Editing a nanobody against YvdT

The site on the putative HTH-type transcriptional regulator YvdT posed a problem of mixed chemistry. Its helices present both greasy and charged side chains, and a nanobody's loops had to cover the former without stranding the latter away from water. All structures and binding outcomes here were predicted by computer, and none was measured.

Target sequence: MNGYERRTELKKDKIRTAALELFCAYGTDKTSINEIAQKAGVAPASIYNYFGSKEGLMKDTTKNLLESGWQARKELWETNLPFPELVKRAVSMNYDFIDHINLDTLRVLFNTDPEIKKLADDFYKHRYSYIVGQFIEKGRREGYIRKDISIEAATIYLKMYQDVFQQPEILKNSNKDLLKELCDLMLYGLAGQPITDQTE

Starting nanobody: QVQLVESGGGLVQAGGSLRLSCAASGSIFVFNTMGWYRQAPGKQRELVAAIGFLGKTKYADSVKGRFTLSRDNAKNTVYLQMNSLKPEDTAVYYCNVERAVDYWGQGTQVTVSS

Folding the sequences together gives this model.
Amino acid sequence: MNGYERRTELKKDKIRTAALELFCAYGTDKTSINEIAQKAGVAPASIYNYFGSKEGLMKDTTKNLLESGWQARKELWETNLPFPELVKRAVSMNYDFIDHINLDTLRVLFNTDPEIKKLADDFYKHRYSYIVGQFIEKGRREGYIRKDISIEAATIYLKMYQDVFQQPEILKNSNKDLLKELCDLMLYGLAGQPITDQTE
Amino acid sequence: QVQLVESGGGLVQAGGSLRLSCAASGSIFVFNTMGWYRQAPGKQRELVAAIGFLGKTKYADSVKGRFTLSRDNAKNTVYLQMNSLKPEDTAVYYCNVERAVDYWGQGTQVTVSS
Repeated sequence: MNGYERRTELKKDKIRTAALELFCAYGTDKTSINEIAQKAGVAPASIYNYFGSKEGLMKDTTKNLLESGWQARKELWETNLPFPELVKRAVSMNYDFIDHINLDTLRVLFNTDPEIKKLADDFYKHRYSYIVGQFIEKGRREGYIRKDISIEAATIYLKMYQDVFQQPEILKNSNKDLLKELCDLMLYGLAGQPITDQTE
Repeated sequence: QVQLVESGGGLVQAGGSLRLSCAASGSIFVFNTMGWYRQAPGKQRELVAAIGFLGKTKYADSVKGRFTLSRDNAKNTVYLQMNSLKPEDTAVYYCNVERAVDYWGQGTQVTVSS
């Protein structure tokens, strides 16, 4: 990347950061290009030049958000931490995401913008399947995921939760505590032992 | 992958003020928590203040009302304004970024003389 391209990406990143902050705080409908420009320290013309429109910026910001989430999860699974600690950090990361994101905005975007929905679905299909496979393989290798549950079954189990997390009835700011409970069931339930009378 | 550069430490008289800053190098950190910990000689490292991406703050009880943490996400920088400093605030102050893993600065000395 040459110096001109680097300066351009840094300016785009300022705009993306400002847009993300305002969209998460107030939602997309309540946030104007002028407010984003002021927060980013750029002229409004720069936003139009780089992103075309508010809608273009929303799509680019959504893509950047997905990429950032992927990088954070990749960093986690590339550590040498024991599986129980990785699960604990994965749960904490999910809680931080749920606490900070505007779920009502995401619900509207996923249900009214087919390009956003497709972007998220394609991103999940390619990248999250890799992380899920690594999670299951590590858990089985270290003795925390049952050997008698196939990788295929565990993968379907986790996908069922991802599908539930995207339902409009679930994806709401009023459901943040419910979503955290579902995350607990998903991750700790998968790593649990078969139910027996030997809990003592 | 992430480097943290602290600045603003030093020697100050009791009742004085200092402003610490910590700049993170690297990619934009989305949904991270940044903050400050401190460690006095012979004591364990303790949380001083933390701030989330959208500005939600948490402070140790011993510094509430005297310290203010803020962040500038565009610059990947947090600022700790320390007012009404006491000798008990003397410590090495460490910047922290918590994400999938913790990243730590090398520390900056704050010394409050009586």

Residues are numbered sequentially along each chain, not by an antibody scheme. Every edit was made to the nanobody and judged against the incumbent, the best design so far. The first incumbent, the starting design, could not be placed reliably on the target.

Trial 1. The verdict on F53K was reduced predicted binding. This CDR2 edit traded an aromatic ring for a flexible, positively charged chain. Neither version had a trustworthy pose, so contacts could not explain the drop. F53 stayed.

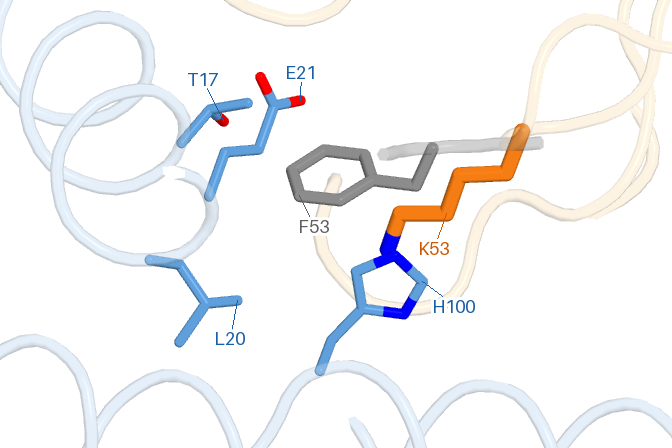
F53K near target T17, L20, E21 and H100, with the old side chain gray, the new one orange and target residues blue. Dashes in these pictures mark polar contacts in a single prediction; the discussion ignores those that don't recur across predictions.

Trial 2. Under the A100G variant, interaction with the target was predicted to be strongly favoured. A well-defined pose appeared, in which the backbone of G100, in CDR3, hydrogen-bonded to target R89. Glycine has no side chain and permits backbone angles that strain alanine, which may have let the loop settle against the target. This design became the incumbent.

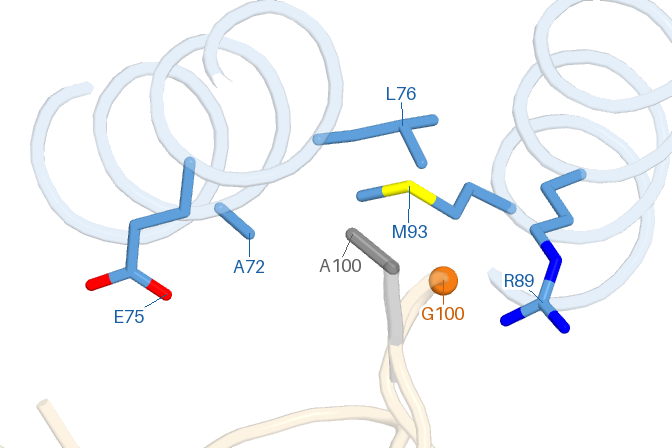
A100G with target A72, E75, L76, R89 and M93.

Trial 3. As a variant of the incumbent, L54E was a weaker predicted binder. The CDR2 leucine had rested against target E21, C24 and H100. Glutamate kept H100 and hydrogen-bonded to it but left the other two, while binder R99 slipped off target A72. The new bond apparently did not repay the lost nonpolar packing, and an acid near E21 may have added repulsion. L54 was retained.

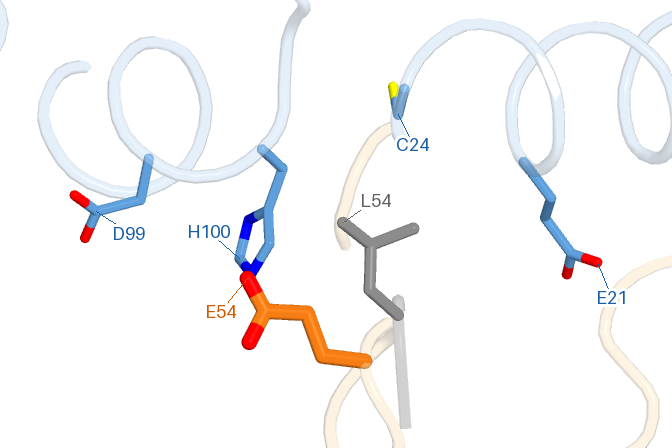
L54E with target E21, C24, D99 and H100.

Trial 4. The verdict on Y103V was sharply reduced predicted binding. The CDR3 tyrosine had hydrogen-bonded to target E75, and with valine the complex lost any dependable pose. Valine has neither the reach nor the hydroxyl for that bond, although the missing ring could also have mattered to the loop's shape. Y103 stayed.

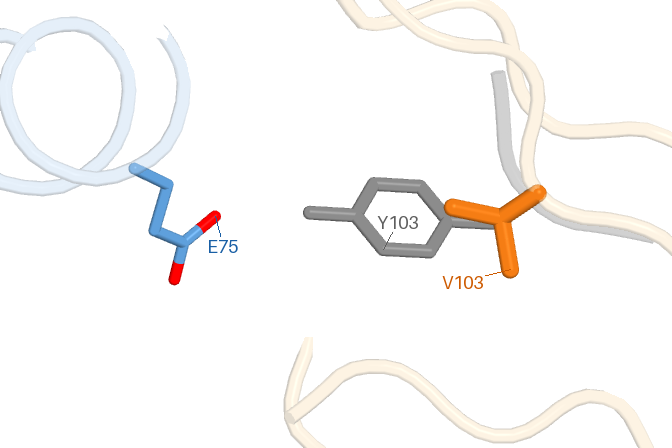
Y103V laid onto the earlier design's pose, with target E75.

Trial 5. With F53L+R99Y, modelled interaction was strongly disfavoured. F53 had lain across target T17, L20 and E21, while R99, in CDR3, had touched target A72 and formed a salt bridge with E75. The variant could not be placed with confidence. A ring had been removed at one position and a charge replaced by a ring at the other, so the cause was ambiguous. Both edits were dropped.

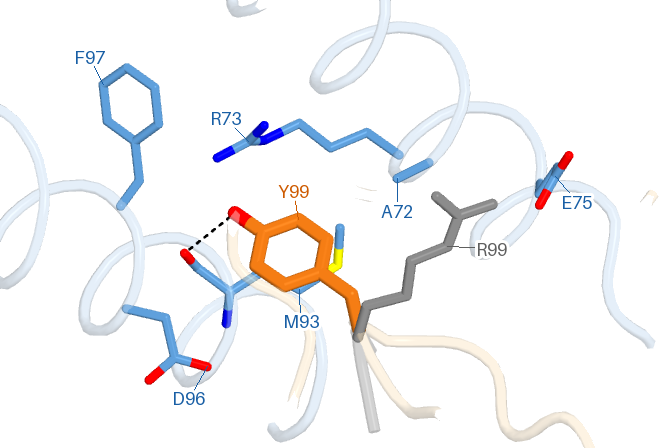
R99Y with target A72, R73, E75, M93, D96 and F97.

Trial 6. F31I was predicted to bind about as well as the incumbent. The CDR1 phenylalanine had nestled among target C24, L65, F97, H100 and I101, whereas isoleucine reached only F97. The contacts did not explain why so much could be lost so cheaply, though the side chain did remain hydrophobic. With no clear gain, F31 stayed.

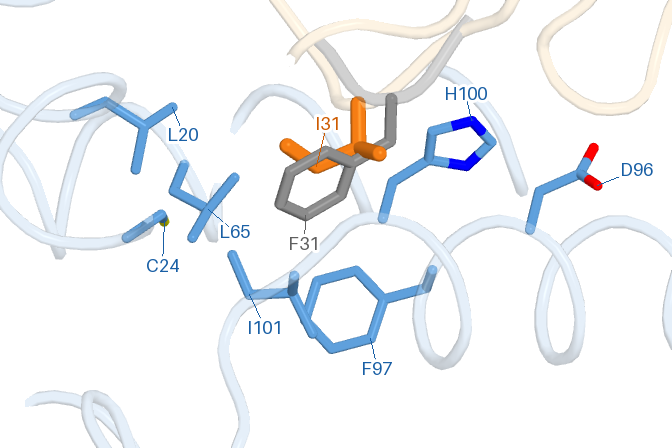
F31I with target L20, C24, L65, D96, F97, H100 and I101.

Trial 7. The verdict on F31W+L54N was reduced predicted binding. Tryptophan kept target L65, F97 and H100 and added D96, but gave up C24 and I101. Asparagine held only H100, and binder R99 again left target A72. The losses at position 54 echoed L54E, suggesting that polar residues suited it poorly, but the tryptophan's share could not be separated. Neither edit was kept.

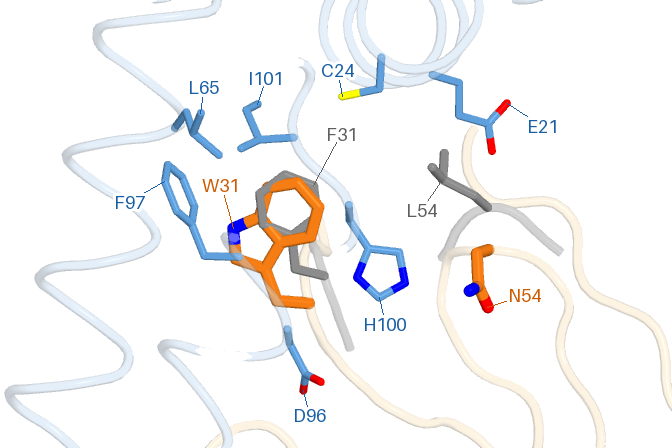
F31W+L54N with target E21, C24, L65, D96, F97, H100 and I101.

Trial 8. Under the R99G variant, interaction was predicted to be favoured. The salt bridge to target E75 and the contact with A72 disappeared, and glycine merely grazed M93. Elsewhere, binder F29 gained packing against target M93, F31 against D96 and D102 against R89. Removing the long side chain may have let these residues seat more closely, outweighing a charge pair that competed with water. R99G was carried forward.

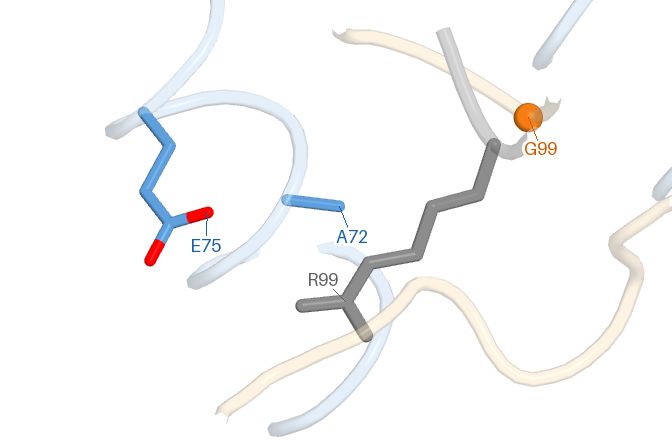
R99G with target A72 and E75.

Trial 9. As a variant of the incumbent, F29Y+V30P was a stronger predicted binder. In CDR1, tyrosine preserved phenylalanine's contacts with target G69, A72 and M93 and extended them to L65 and S68. Proline kept valine's contact with target L20 and added L65, but the backbone hydrogen bond to S68 was lost. Binder A74 also left target K14, and binder D102 lost its packing against R89. Broader coverage of the helix and a stiffer loop were both plausible benefits, though neither edit could be credited alone. Both entered the incumbent.

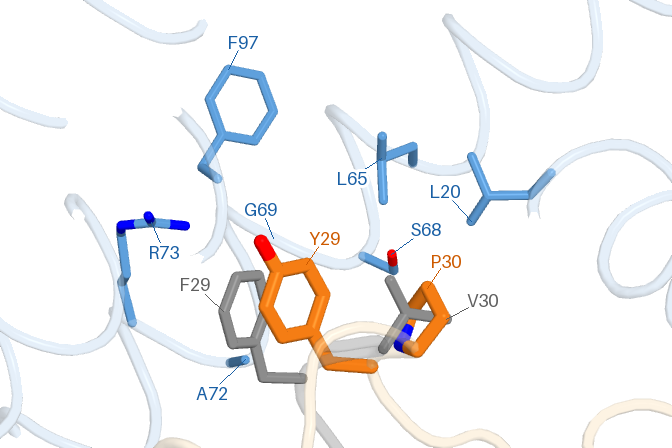
F29Y+V30P with target L20, L65, S68, G69, A72, R73 and F97.

Trial 10. The verdict on F53G+G99R was greatly reduced predicted binding. In the incumbent, F53 covered target L20, E21 and H100, and G99 brushed M93. The variant had no reliable placement. Stripping away the ring would have uncovered a nonpolar patch, but this trial alone could not distinguish that from the return of arginine. Both edits were discarded.

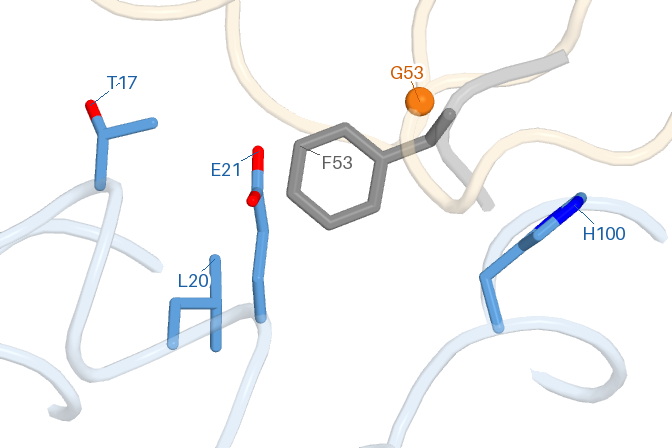
F53G with target T17, L20, E21 and H100.

Trial 11. Under the F31R variant, modelled interaction was heavily disfavoured. F31 had sat among target L20, C24, L65, D96, F97 and H100, and no credible pose survived its replacement. Since isoleucine had been tolerated earlier, the likely problem was burying a charge in mostly hydrophobic surroundings, even with D96 nearby. F31 stayed.

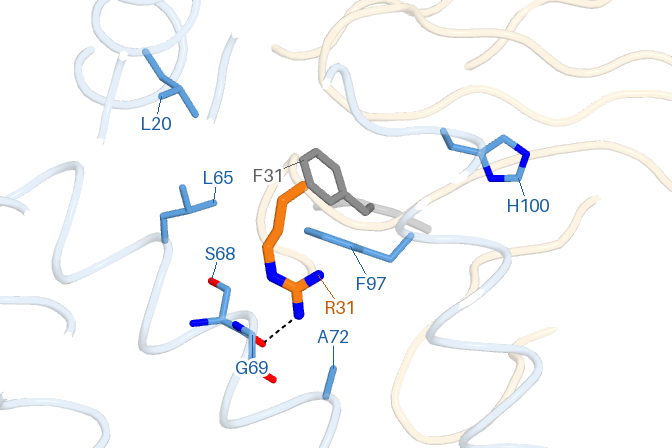
F31R with target L20, L65, S68, G69, A72, F97 and H100.

Trial 12. P30I was expected to bind more weakly than the incumbent. Isoleucine kept proline's contacts with target L20 and L65 and added S68, but binder Y29 lost its own contact with S68. The larger side chain may have nudged the tyrosine aside, or the loop may have missed proline's rigidity. P30 was retained.

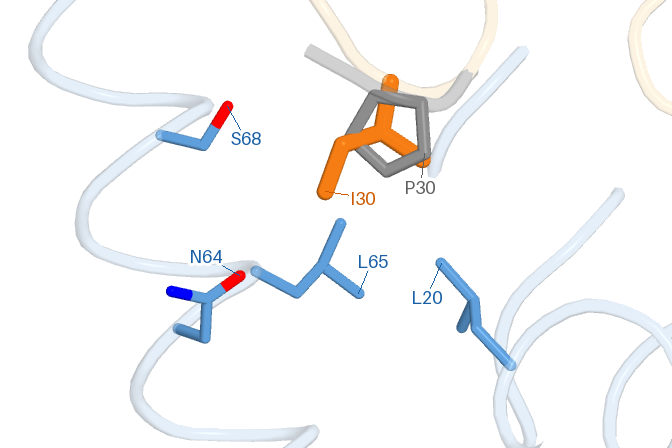
P30I with target L20, N64, L65 and S68.

Trial 13. The verdict on F53V+D102E was reduced predicted binding. Valine kept target H100 but fell short of L20 and E21. In CDR3, glutamate preserved aspartate's salt bridge with target R89 and added packing there, while binder Y103 lost its hydrogen bond to target E75. Either thinner coverage by CDR2 or a shift in CDR3 could have been responsible. Neither edit was adopted.

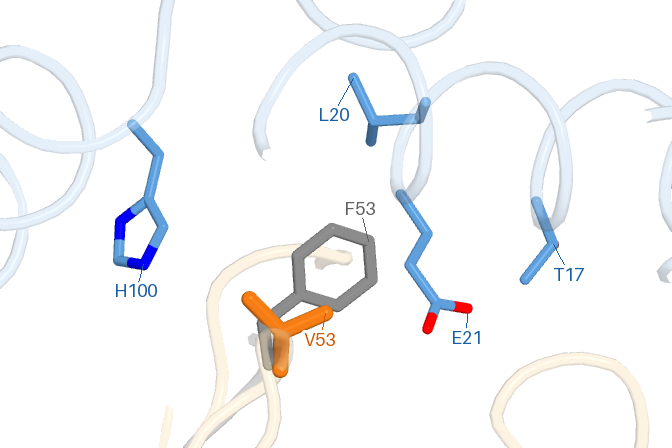
F53V with target T17, L20, E21 and H100.

Trial 14. Under the G99R variant, predicted interaction was essentially unaffected. In place of glycine's faint touch on target M93, arginine recovered the A72 contact and the E75 salt bridge. Glycine's earlier advantage thus seemed to depend on context, since CDR1 had changed in the meantime. The result also pointed to F53G as the main liability in trial 10. G99 stayed.

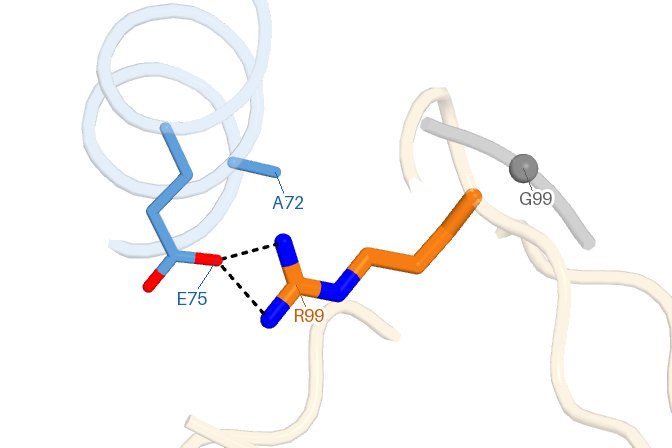
G99R with target A72 and E75.

Trial 15. As a variant of the incumbent, Y29G+D102S was a much weaker predicted binder. Tyrosine's broad footprint on target L65, S68, G69, A72 and M93 shrank to a glancing contact with S68. Serine only skimmed target R89, without a salt bridge. Binder F31 gained target I101 but lost D96, and binder F53 gained target T17 while binder L54 lost target A25. The missing ring and the missing charge could each have contributed. Both edits were rejected.

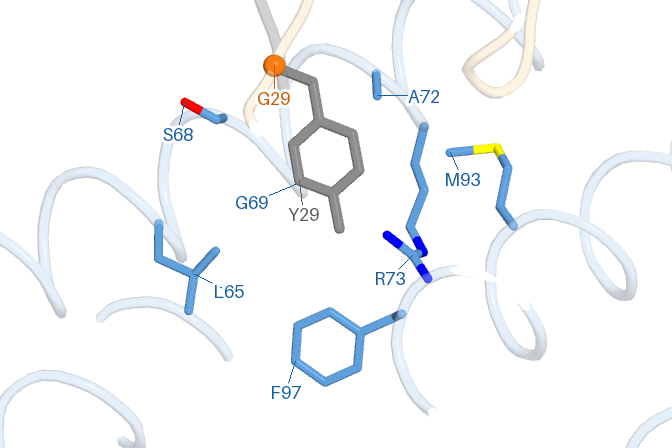
Y29G with target L65, S68, G69, A72, R73, M93 and F97.

The best design overall came from trial 9 and carried F29Y+V30P+R99G+A100G. It had a confidently modelled interface and far better predicted binding than the start.

Final nanobody: QVQLVESGGGLVQAGGSLRLSCAASGSIYPFNTMGWYRQAPGKQRELVAAIGFLGKTKYADSVKGRFTLSRDNAKNTVYLQMNSLKPEDTAVYYCNVEGGVDYWGQGTQVTVSS

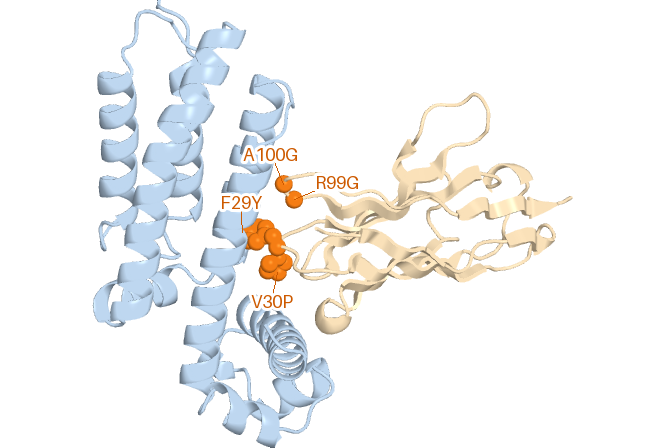
The whole final complex, with the target pale blue, the binder pale orange and side chains that differ from the start as orange spheres.

For this target, the predictions favoured nonpolar coverage by CDR1 and CDR2, with polar anchors in CDR3. The preferred CDR1 had an aromatic residue at 29 over target L65 to A72 and M93, proline at 30 beside target L20 and L65, and a hydrophobic residue at 31 against target F97. In CDR2, F53 and L54 covered the target surface around L20, E21, C24 and H100, and every variant that replaced either fared worse. Binder N73, in the framework, hydrogen-bonded to target E21 but was never varied.

In CDR3, the predictions favoured glycine at 100 for its backbone bond to target R89, and tyrosine at 103 for target E75. An acid at 102 paired with target R89, and binder V101 lay against target E75 and L76, though neither role was tested alone. Position 99 accepted glycine or arginine in the final setting. The predictions argued against charge at 31 or 54, against shrinking 53 or 103, and against assuming that an added hydrogen bond or salt bridge must help.